Side-chain replacements in a nanobody directed at ribosomal protein uS11

The target is the bacterial small ribosomal subunit protein uS11.

Target sequence: MARPQRTRRDRRTARKEKKNVPTGQVHIHASFNNTIVTITDLQGNTLCWASSGSAGFKGSRKSTPFAGQLAAQSAAQTARADFNMREVDVFVKGPGPGRESSVRSVQAAGLIVRSITDITPLPHNGCRPPKKRRV

Starting nanobody, numbered sequentially along the chain: EVQLVESGGGLVQPGGSLRLSCAASGRTSSINAIGWFRQAPGQEREFVALIYMSDGGTDYSDSAKGRFTISRDNAKNTVYLQMNSLKPEDTGVYFCAAEVQLPRLHNYWGQGTQVTVSS

In silico complex, binder last:
Amino acid sequence: MARPQRTRRDRRTARKEKKNVPTGQVHIHASFNNTIVTITDLQGNTLCWASSGSAGFKGSRKSTPFAGQLAAQSAAQTARADFNMREVDVFVKGPGPGRESSVRSVQAAGLIVRSITDITPLPHNGCRPPKKRRV
Amino acid sequence: EVQLVESGGGLVQPGGSLRLSCAASGRTSSINAIGWFRQAPGQEREFVALIYMSDGGTDYSDSAKGRFTISRDNAKNTVYLQMNSLKPEDTGVYFCAAEVQLPRLHNYWGQGTQVTVSS
């Protein structure tokens, strides 16, 4: 139950330092339509999230590897800047084209990836590509 | 500088329907996407559905597909979540969330609206 803060100045000035989450989780939802990257603490509380459509892409371009990269970069950079996050466990779900690029972008943004877990439902995603070879 | 106000929550029986609304105000032209997240007691806040302001494109979680529909009023920055065939596991607080990317990623959250599915 949230209450009005009594020391607004203290919360505002210490926001980047107050919430210190050095180890967290990255949840990557890689659907055919887009990639959604959610950063949480170890208890699963959401800290920030970003979508692959955030760079102004239209239509199916939201489902490209590059769009997924940008989503992951945005979320990871925010986690580092606002929550002092250093390390993450990565959970990936879905066969979308932004899958691998999102994981790489988390690392490139400076988060140490402790583990990568594929939680895509069976069978493995290699048997069901996100799109047939035709473009 | 973006404010979100959810409404439409309540108590419904299993199999029932409910429509949630999310009214956005403030600097709404900067919003890239509006999404719905939900949180049951003791659980993480999970993604439910999202709609993009640029082209109306949508996405859904596996649990929402086929039962929930996200939509928006193009003349206003109001987003709706039509929830059909509700189940007890849909119980939780539903949060509307806005994604703003410029100059850097910032998420705005509403205060949440309670949805309870129980007979």

Every structure and effect described here is predicted, and none rests on a binding measurement.

1. The first mutant carries L105Y in CDR3, where the binder's Leu105 rests against target Ala50 and Ser74. For binding to the target, L105Y is predicted to be detrimental. Tyr105 keeps the Ala50 contact and hydrogen-bonds to the backbone of target Trp49, but it leaves Ser74, and binder Gln101 loses its hydrogen bond to target Ser54. The ring probably fits this site less well than leucine. The starting design remains the template, the best design so far, on which each new mutant is built and against which it is judged.

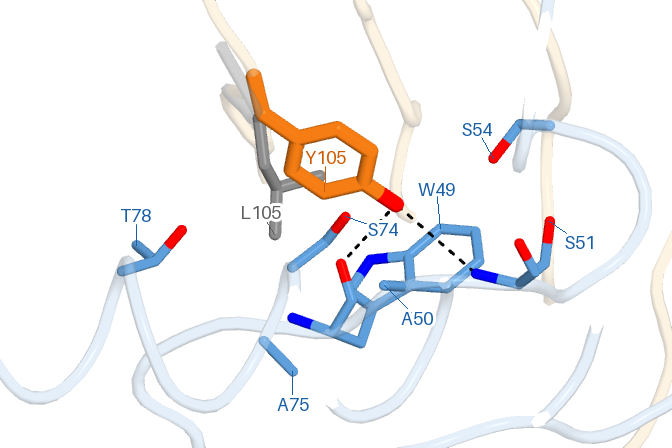
L105Y near target Trp49, Ala50 and Ser74, with the old side chain in gray, the new one in orange and target residues in blue. Throughout, dashed lines are the polar contacts of just the one model drawn; the description keeps to bonds found in a majority of the models.

2. R104K replaces a CDR3 arginine that forms a salt bridge with Asp82 on a target helix. With R104K applied, predicted binding is roughly maintained. Lys104 makes the same bridge, which suggests that either positive side chain can serve. The template keeps arginine.

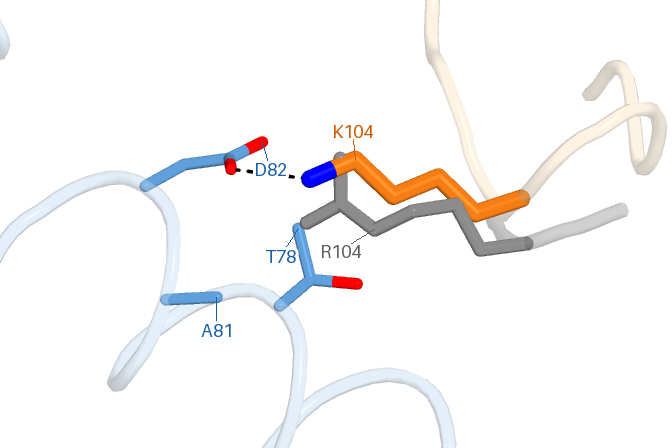
R104K beside target Thr78, Ala81 and Asp82.

3. L105G removes the side chain that lies against target Ala50 and Ser74. If the binder is edited in this way, it is expected to bind less strongly. The Gly105 backbone hydrogen-bonds to target Thr78, but binder Gln101 parts from target Ser54, and binder Arg104 from target Asp82. Since tyrosine also does worse, leucine, which is retained, seems to have the shape that holds this loop in place.

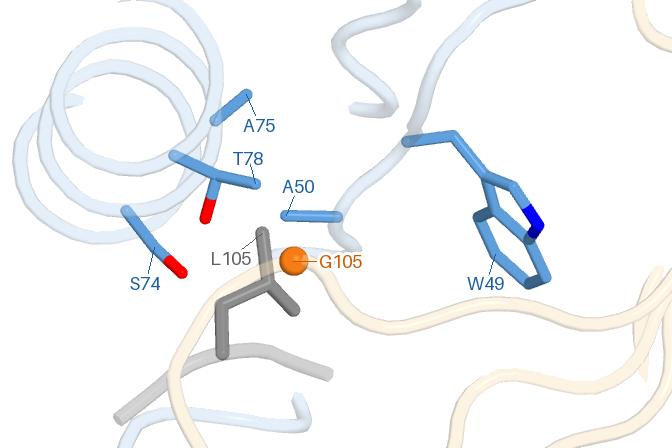
L105G with target Ala50, Ser74 and Thr78.

4. A33S adds a hydroxyl to a CDR1 alanine that has no lasting contact with the target. For modelled binding, the replacement is beneficial. Ser33 only grazes target Trp49 and Ser51, so the contacts do not readily explain the gain. This mutant becomes the template.

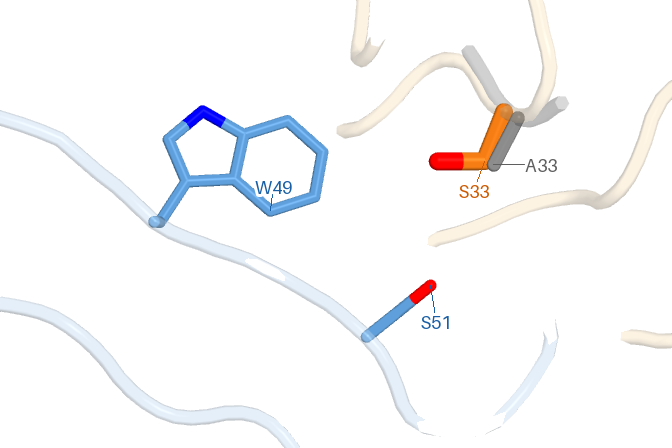
A33S next to target Trp49 and Ser51.

5. D55N/D59E/A98N/N107G alters CDR2 and CDR3 together. In the template, Asp55 pairs with target Lys62, while Asp59 hydrogen-bonds to target His29 and Ser31 and touches Asn34. Binder Ala98 brushes target Trp49, and Asn107 lies against target Cys48 and Trp49, bonding to the latter's backbone. With these replacements applied, computed binding is greatly reduced. The binder shifts on the target, positions 55 and 107 disengage, and Glu59 trades the hydrogen bonds for a salt bridge with Lys62. New bonds from the backbones of binder Asn98 and Val100 to Trp49 apparently fail to compensate. No single replacement can be blamed, and none is kept.

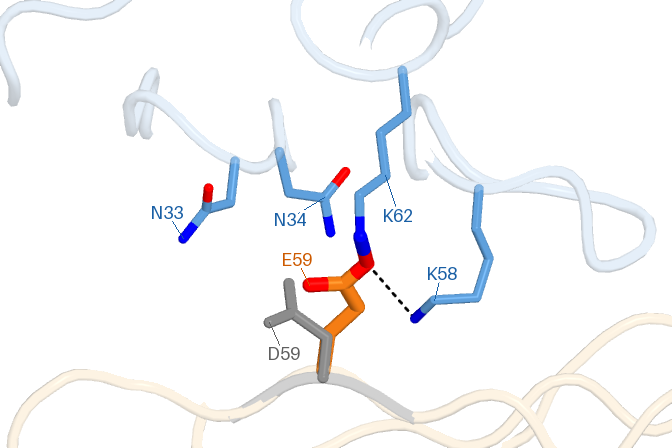
D59E near target Asn34 and Lys62, with the old binder laid onto the new pose.

6. Y52H changes a CDR2 tyrosine that hydrogen-bonds to target Asn34, Ser51 and the Gly53 backbone, and also leans on Lys62. So edited, the binder is predicted to bind about as strongly. His52 touches Asn34 and Gly53 and hydrogen-bonds to Lys62, while binder Asp62 gains a salt bridge with target Lys93. The new polar contacts may offset the lost ones. The template is unchanged.

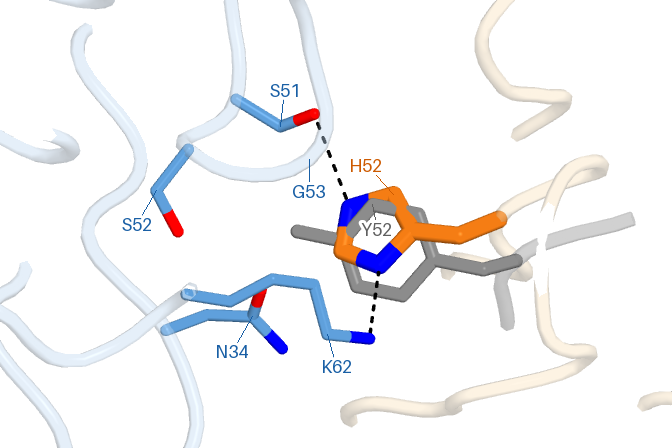
Y52H among target Asn34, Ser51, Gly53 and Lys62.

7. E99D shortens a CDR3 glutamate that lies along target Trp49, Ala50 and Ser51 and hydrogen-bonds to both the side chain and backbone of Ser51. The predicted effect on binding is detrimental. Asp99 touches only Trp49, and binder Gln101 loses a hydrogen bond to target Ser74. The charge is the same, so the likely cause is reach: one methylene shorter, the carboxylate no longer meets Ser51. Glu99 stays.

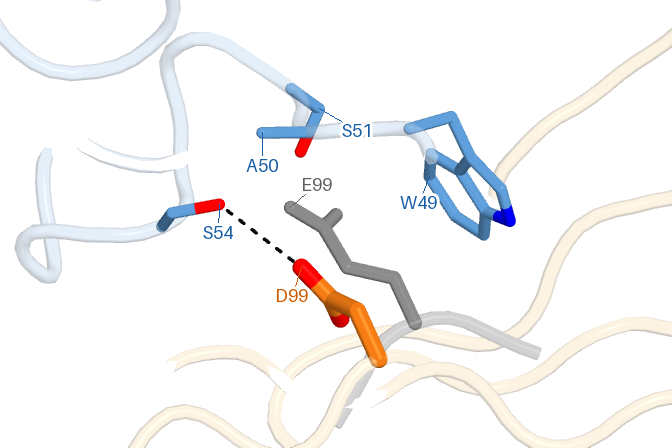
E99D alongside target Trp49, Ala50 and Ser51.

8. L50I exchanges a CDR2 leucine, which sits against target Trp49, for its isomer. With L50I applied, binding is expected to be enhanced. Ile50 keeps Trp49 and also reaches target Ile36. Branching closer to the backbone appears to suit the hydrophobic patch formed by these strand residues. The template now carries A33S/L50I.

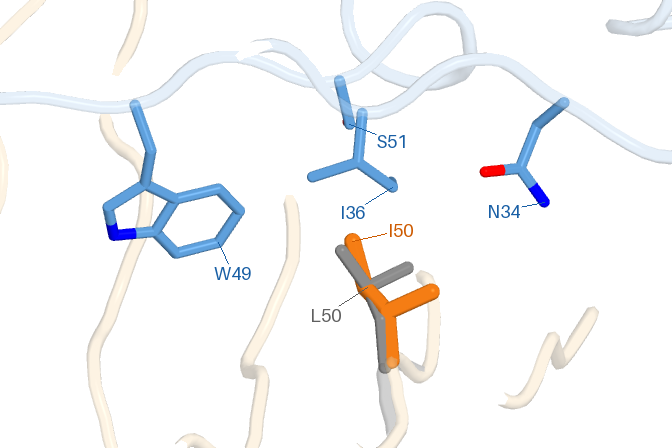
L50I with target Ile36 and Trp49.

9. Y52F removes the hydroxyl of binder Tyr52, which in this template hydrogen-bonds to target Asn34 and contacts Ser51, Gly53 and Lys62. If the binder receives this replacement, it is predicted to bind less strongly. Phe52 retains only Ser51 and Gly53. In the framework, Glu44 moves from target Gly44 to His27, and Arg45 meets target Thr46. Given that histidine is tolerated, a ring here may need a polar group to suit Asn34 and Lys62. The mutant is set aside.

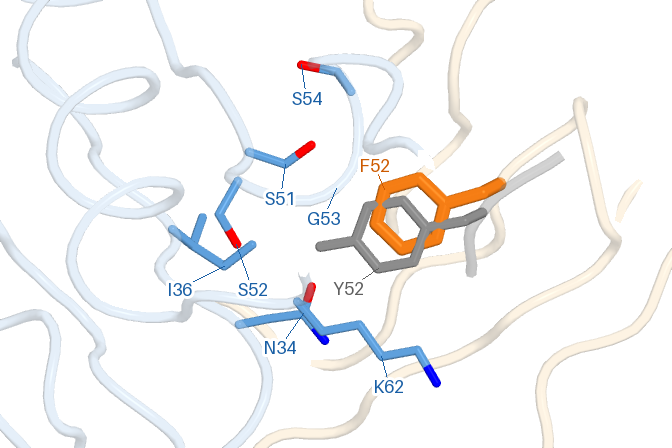
Y52F near target Asn34, Ser51, Gly53 and Lys62.

10. N107M replaces the CDR3 asparagine that contacts target Cys48 and Trp49 and bonds to the Trp49 backbone. For predicted binding, N107M is severely detrimental. The mutant cannot be placed reliably on the target, so its contacts are unknown. Plausibly, the exposed strand backbone needs a short polar partner, which methionine cannot supply. The template keeps Asn107.

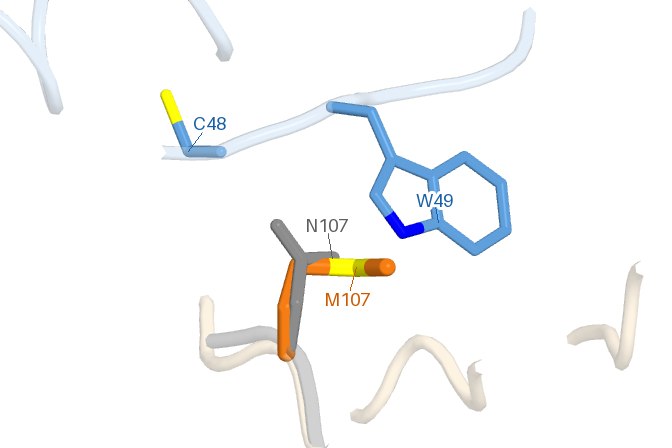
N107M by target Cys48 and Trp49, with the mutant laid onto the earlier design's pose.

11. N32D/G35A/Y52T/Q101K spans all three CDRs. In the template, Asn32 touches target Ser54, Gly35 scarcely meets target Trp49, and Tyr52 engages target Asn34, Ser51, Gly53 and Lys62. Binder Gln101 touches target Ser54 and hydrogen-bonds to Ser74. With the set applied, modelled binding is enhanced. Ala35 presses its methyl group against Trp49, and Lys101 bonds to the Ser51 backbone while still touching Ser54. Thr52 keeps only Gly53, and Asp32 skims target Ala55. Binder Glu99 loses a bond to target Ser54, and Asn107 leaves target Cys48. Fuller packing around the tryptophan and the new backbone bond may outweigh these losses, although the individual contributions cannot be separated. All four replacements enter the template.

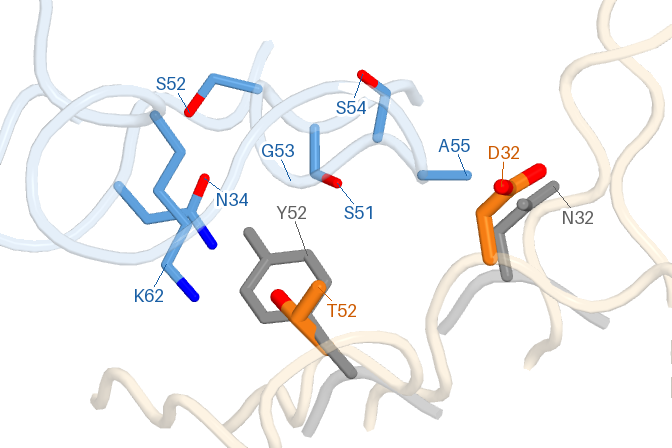
Y52T and N32D with target Asn34, Gly53, Ser54, Ala55 and Lys62.

12. D59Q puts a longer, neutral side chain in place of the CDR2 aspartate that hydrogen-bonds to target His29 and Ser31 and touches Asn33 and Asn34. Edited thus, the binder is expected to hold the target less strongly. Gln59 keeps Ser31 and Asn34 but loses His29 and Asn33, while binder Asn107 regains target Cys48. A short carboxylate seems best placed to bond with His29 and Ser31 at once, which Glu59 in mutant 5 also fails to do. Asp59 is retained.

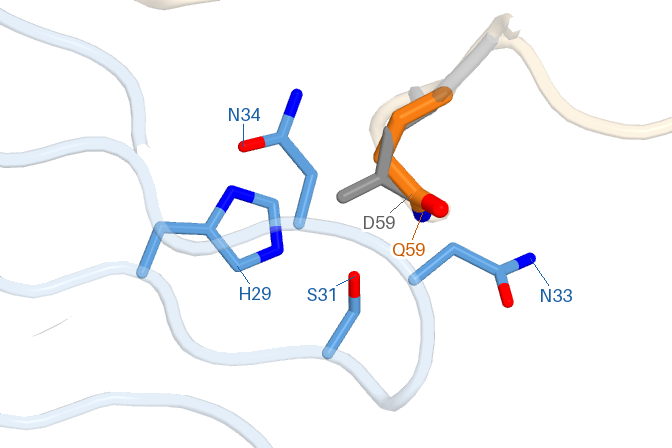
D59Q facing target His29, Ser31, Asn33 and Asn34.

13. S33M enlarges the CDR1 serine that lightly touches target Trp49 and Ser51. For binding to the target, S33M is computed to be detrimental. Met33 lies against target Ser51, Gly53 and Ser54, and binder Asp32 and Glu99 gain contacts with that Ser54. However, binder Thr52 loses Gly53, and Lys101 loses its bond to the Ser51 backbone. The bulky side chain probably displaces neighbours whose contacts are worth more than its own. Ser33 stays.

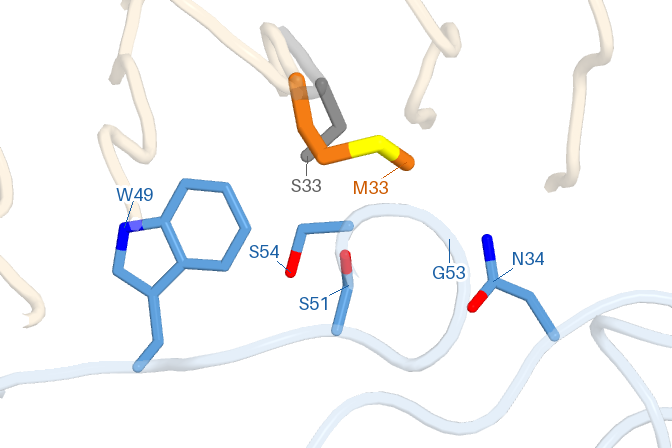
S33M beside target Ser51, Gly53 and Ser54.

14. N107D converts the amide of binder Asn107, which rests on target Trp49 and bonds to its backbone, into a carboxylate. With N107D applied, predicted binding is sharply reduced. Asp107 nevertheless keeps both interactions and adds target Cys48. Elsewhere, binder Glu99 gains a bond to target Ser54, whereas Thr52 loses target Gly53 and Lys101 its bond to target Ser51. These changes hardly explain so large a decline. One possibility is the cost of partly burying a charge where a neutral amide fits. The template is unaltered.

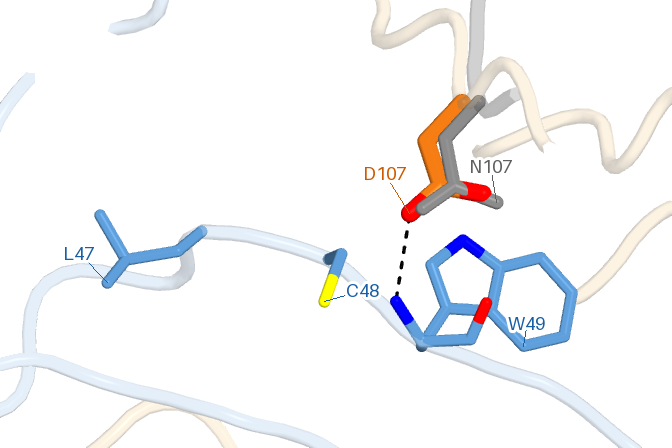
N107D with target Leu47, Cys48 and Trp49.

15. S54T adds a methyl group to the binder's own Ser54, a CDR2 residue in glancing contact with target Ser54, Ala55 and Phe57. If the binder is edited by S54T, it is predicted to bind about as strongly as before. Thr54 makes no persistent contact, suggesting that this peripheral position contributes little. The replacement is not carried forward.

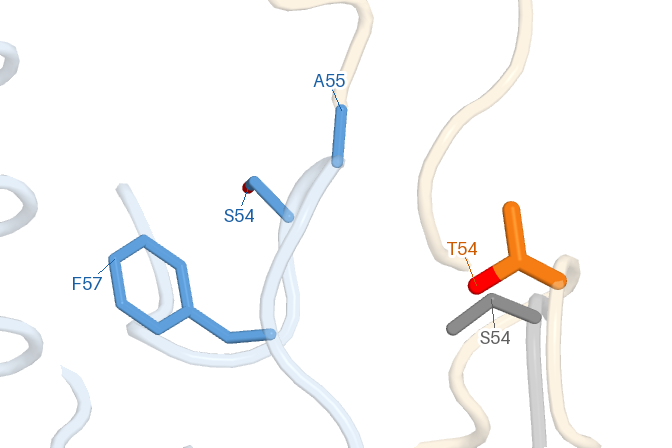
Binder replacement S54T near target Ser54, Ala55 and Phe57.

16. S54E/G57S/D59P/N107L combines replacements in CDR2 and CDR3. Binder Ser54 skims the target loop around Ala55, and Gly57 just reaches target Lys62. Binder Asp59 bonds to target His29 and Ser31, and Asn107 to the target's Trp49 backbone. For modelled binding, the combination is highly detrimental. No dependable arrangement of the complex emerges. Proline and leucine side chains cannot make the former hydrogen bonds, and the single mutants at 59 and 107 make those positions the likeliest causes, though this mutant isolates neither. The template stands.

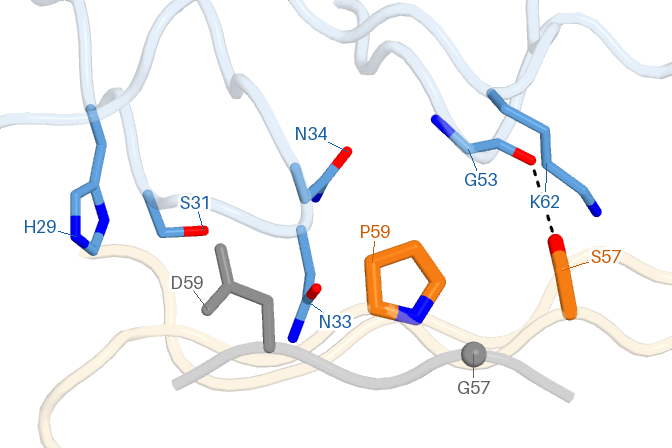
D59P and G57S near target His29, Ser31, Asn34 and Lys62, with the mutant laid onto the earlier design's pose.

The best design overall is mutant 11, which differs from the start by N32D/A33S/G35A/L50I/Y52T/Q101K. It is predicted to bind far better than the starting nanobody, and its interface is modelled with confidence.

Final sequence: EVQLVESGGGLVQPGGSLRLSCAASGRTSSIDSIAWFRQAPGQEREFVAIITMSDGGTDYSDSAKGRFTISRDNAKNTVYLQMNSLKPEDTGVYFCAAEVKLPRLHNYWGQGTQVTVSS

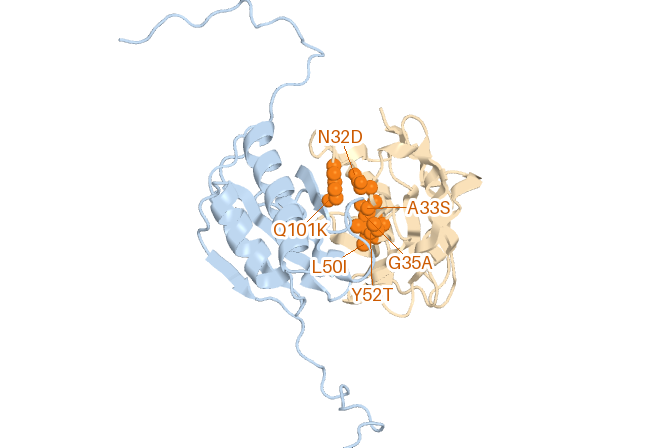
The whole final complex, with the target in pale blue, the binder in pale orange and the side chains that differ from the start as orange spheres.

Taken together, the predictions favor a binder that encloses target Trp49 and satisfies the polar groups along its strand. Binder Ala35, Phe37, Ile50, Ala97 and Trp109 provide the nonpolar enclosure, with isoleucine preferred to leucine at 50, where it joins Phe47 against target Ile36. Along the strand, binder position 107 is best served by the neutral amide of asparagine, and position 99 by a glutamate long enough to reach target Ser51.

Around this core, the predictions favor aspartate at binder position 59 for target His29 and Ser31, leucine at 105 for target Ala50 and Ser74, and a small serine at 33. Either arginine or lysine at 104 pairs with target Asp82, and binder Asp55 pairs with target Lys62. Position 52 accommodates tyrosine, histidine or, alongside its accompanying replacements, threonine, all of which bear a polar group. The changes to avoid are methionine or aspartate at 107 above all, followed by a shorter acid at 99, glutamine at 59, phenylalanine at 52, tyrosine or glycine at 105, and bulk at 33, where added contacts appear to come at the expense of better ones.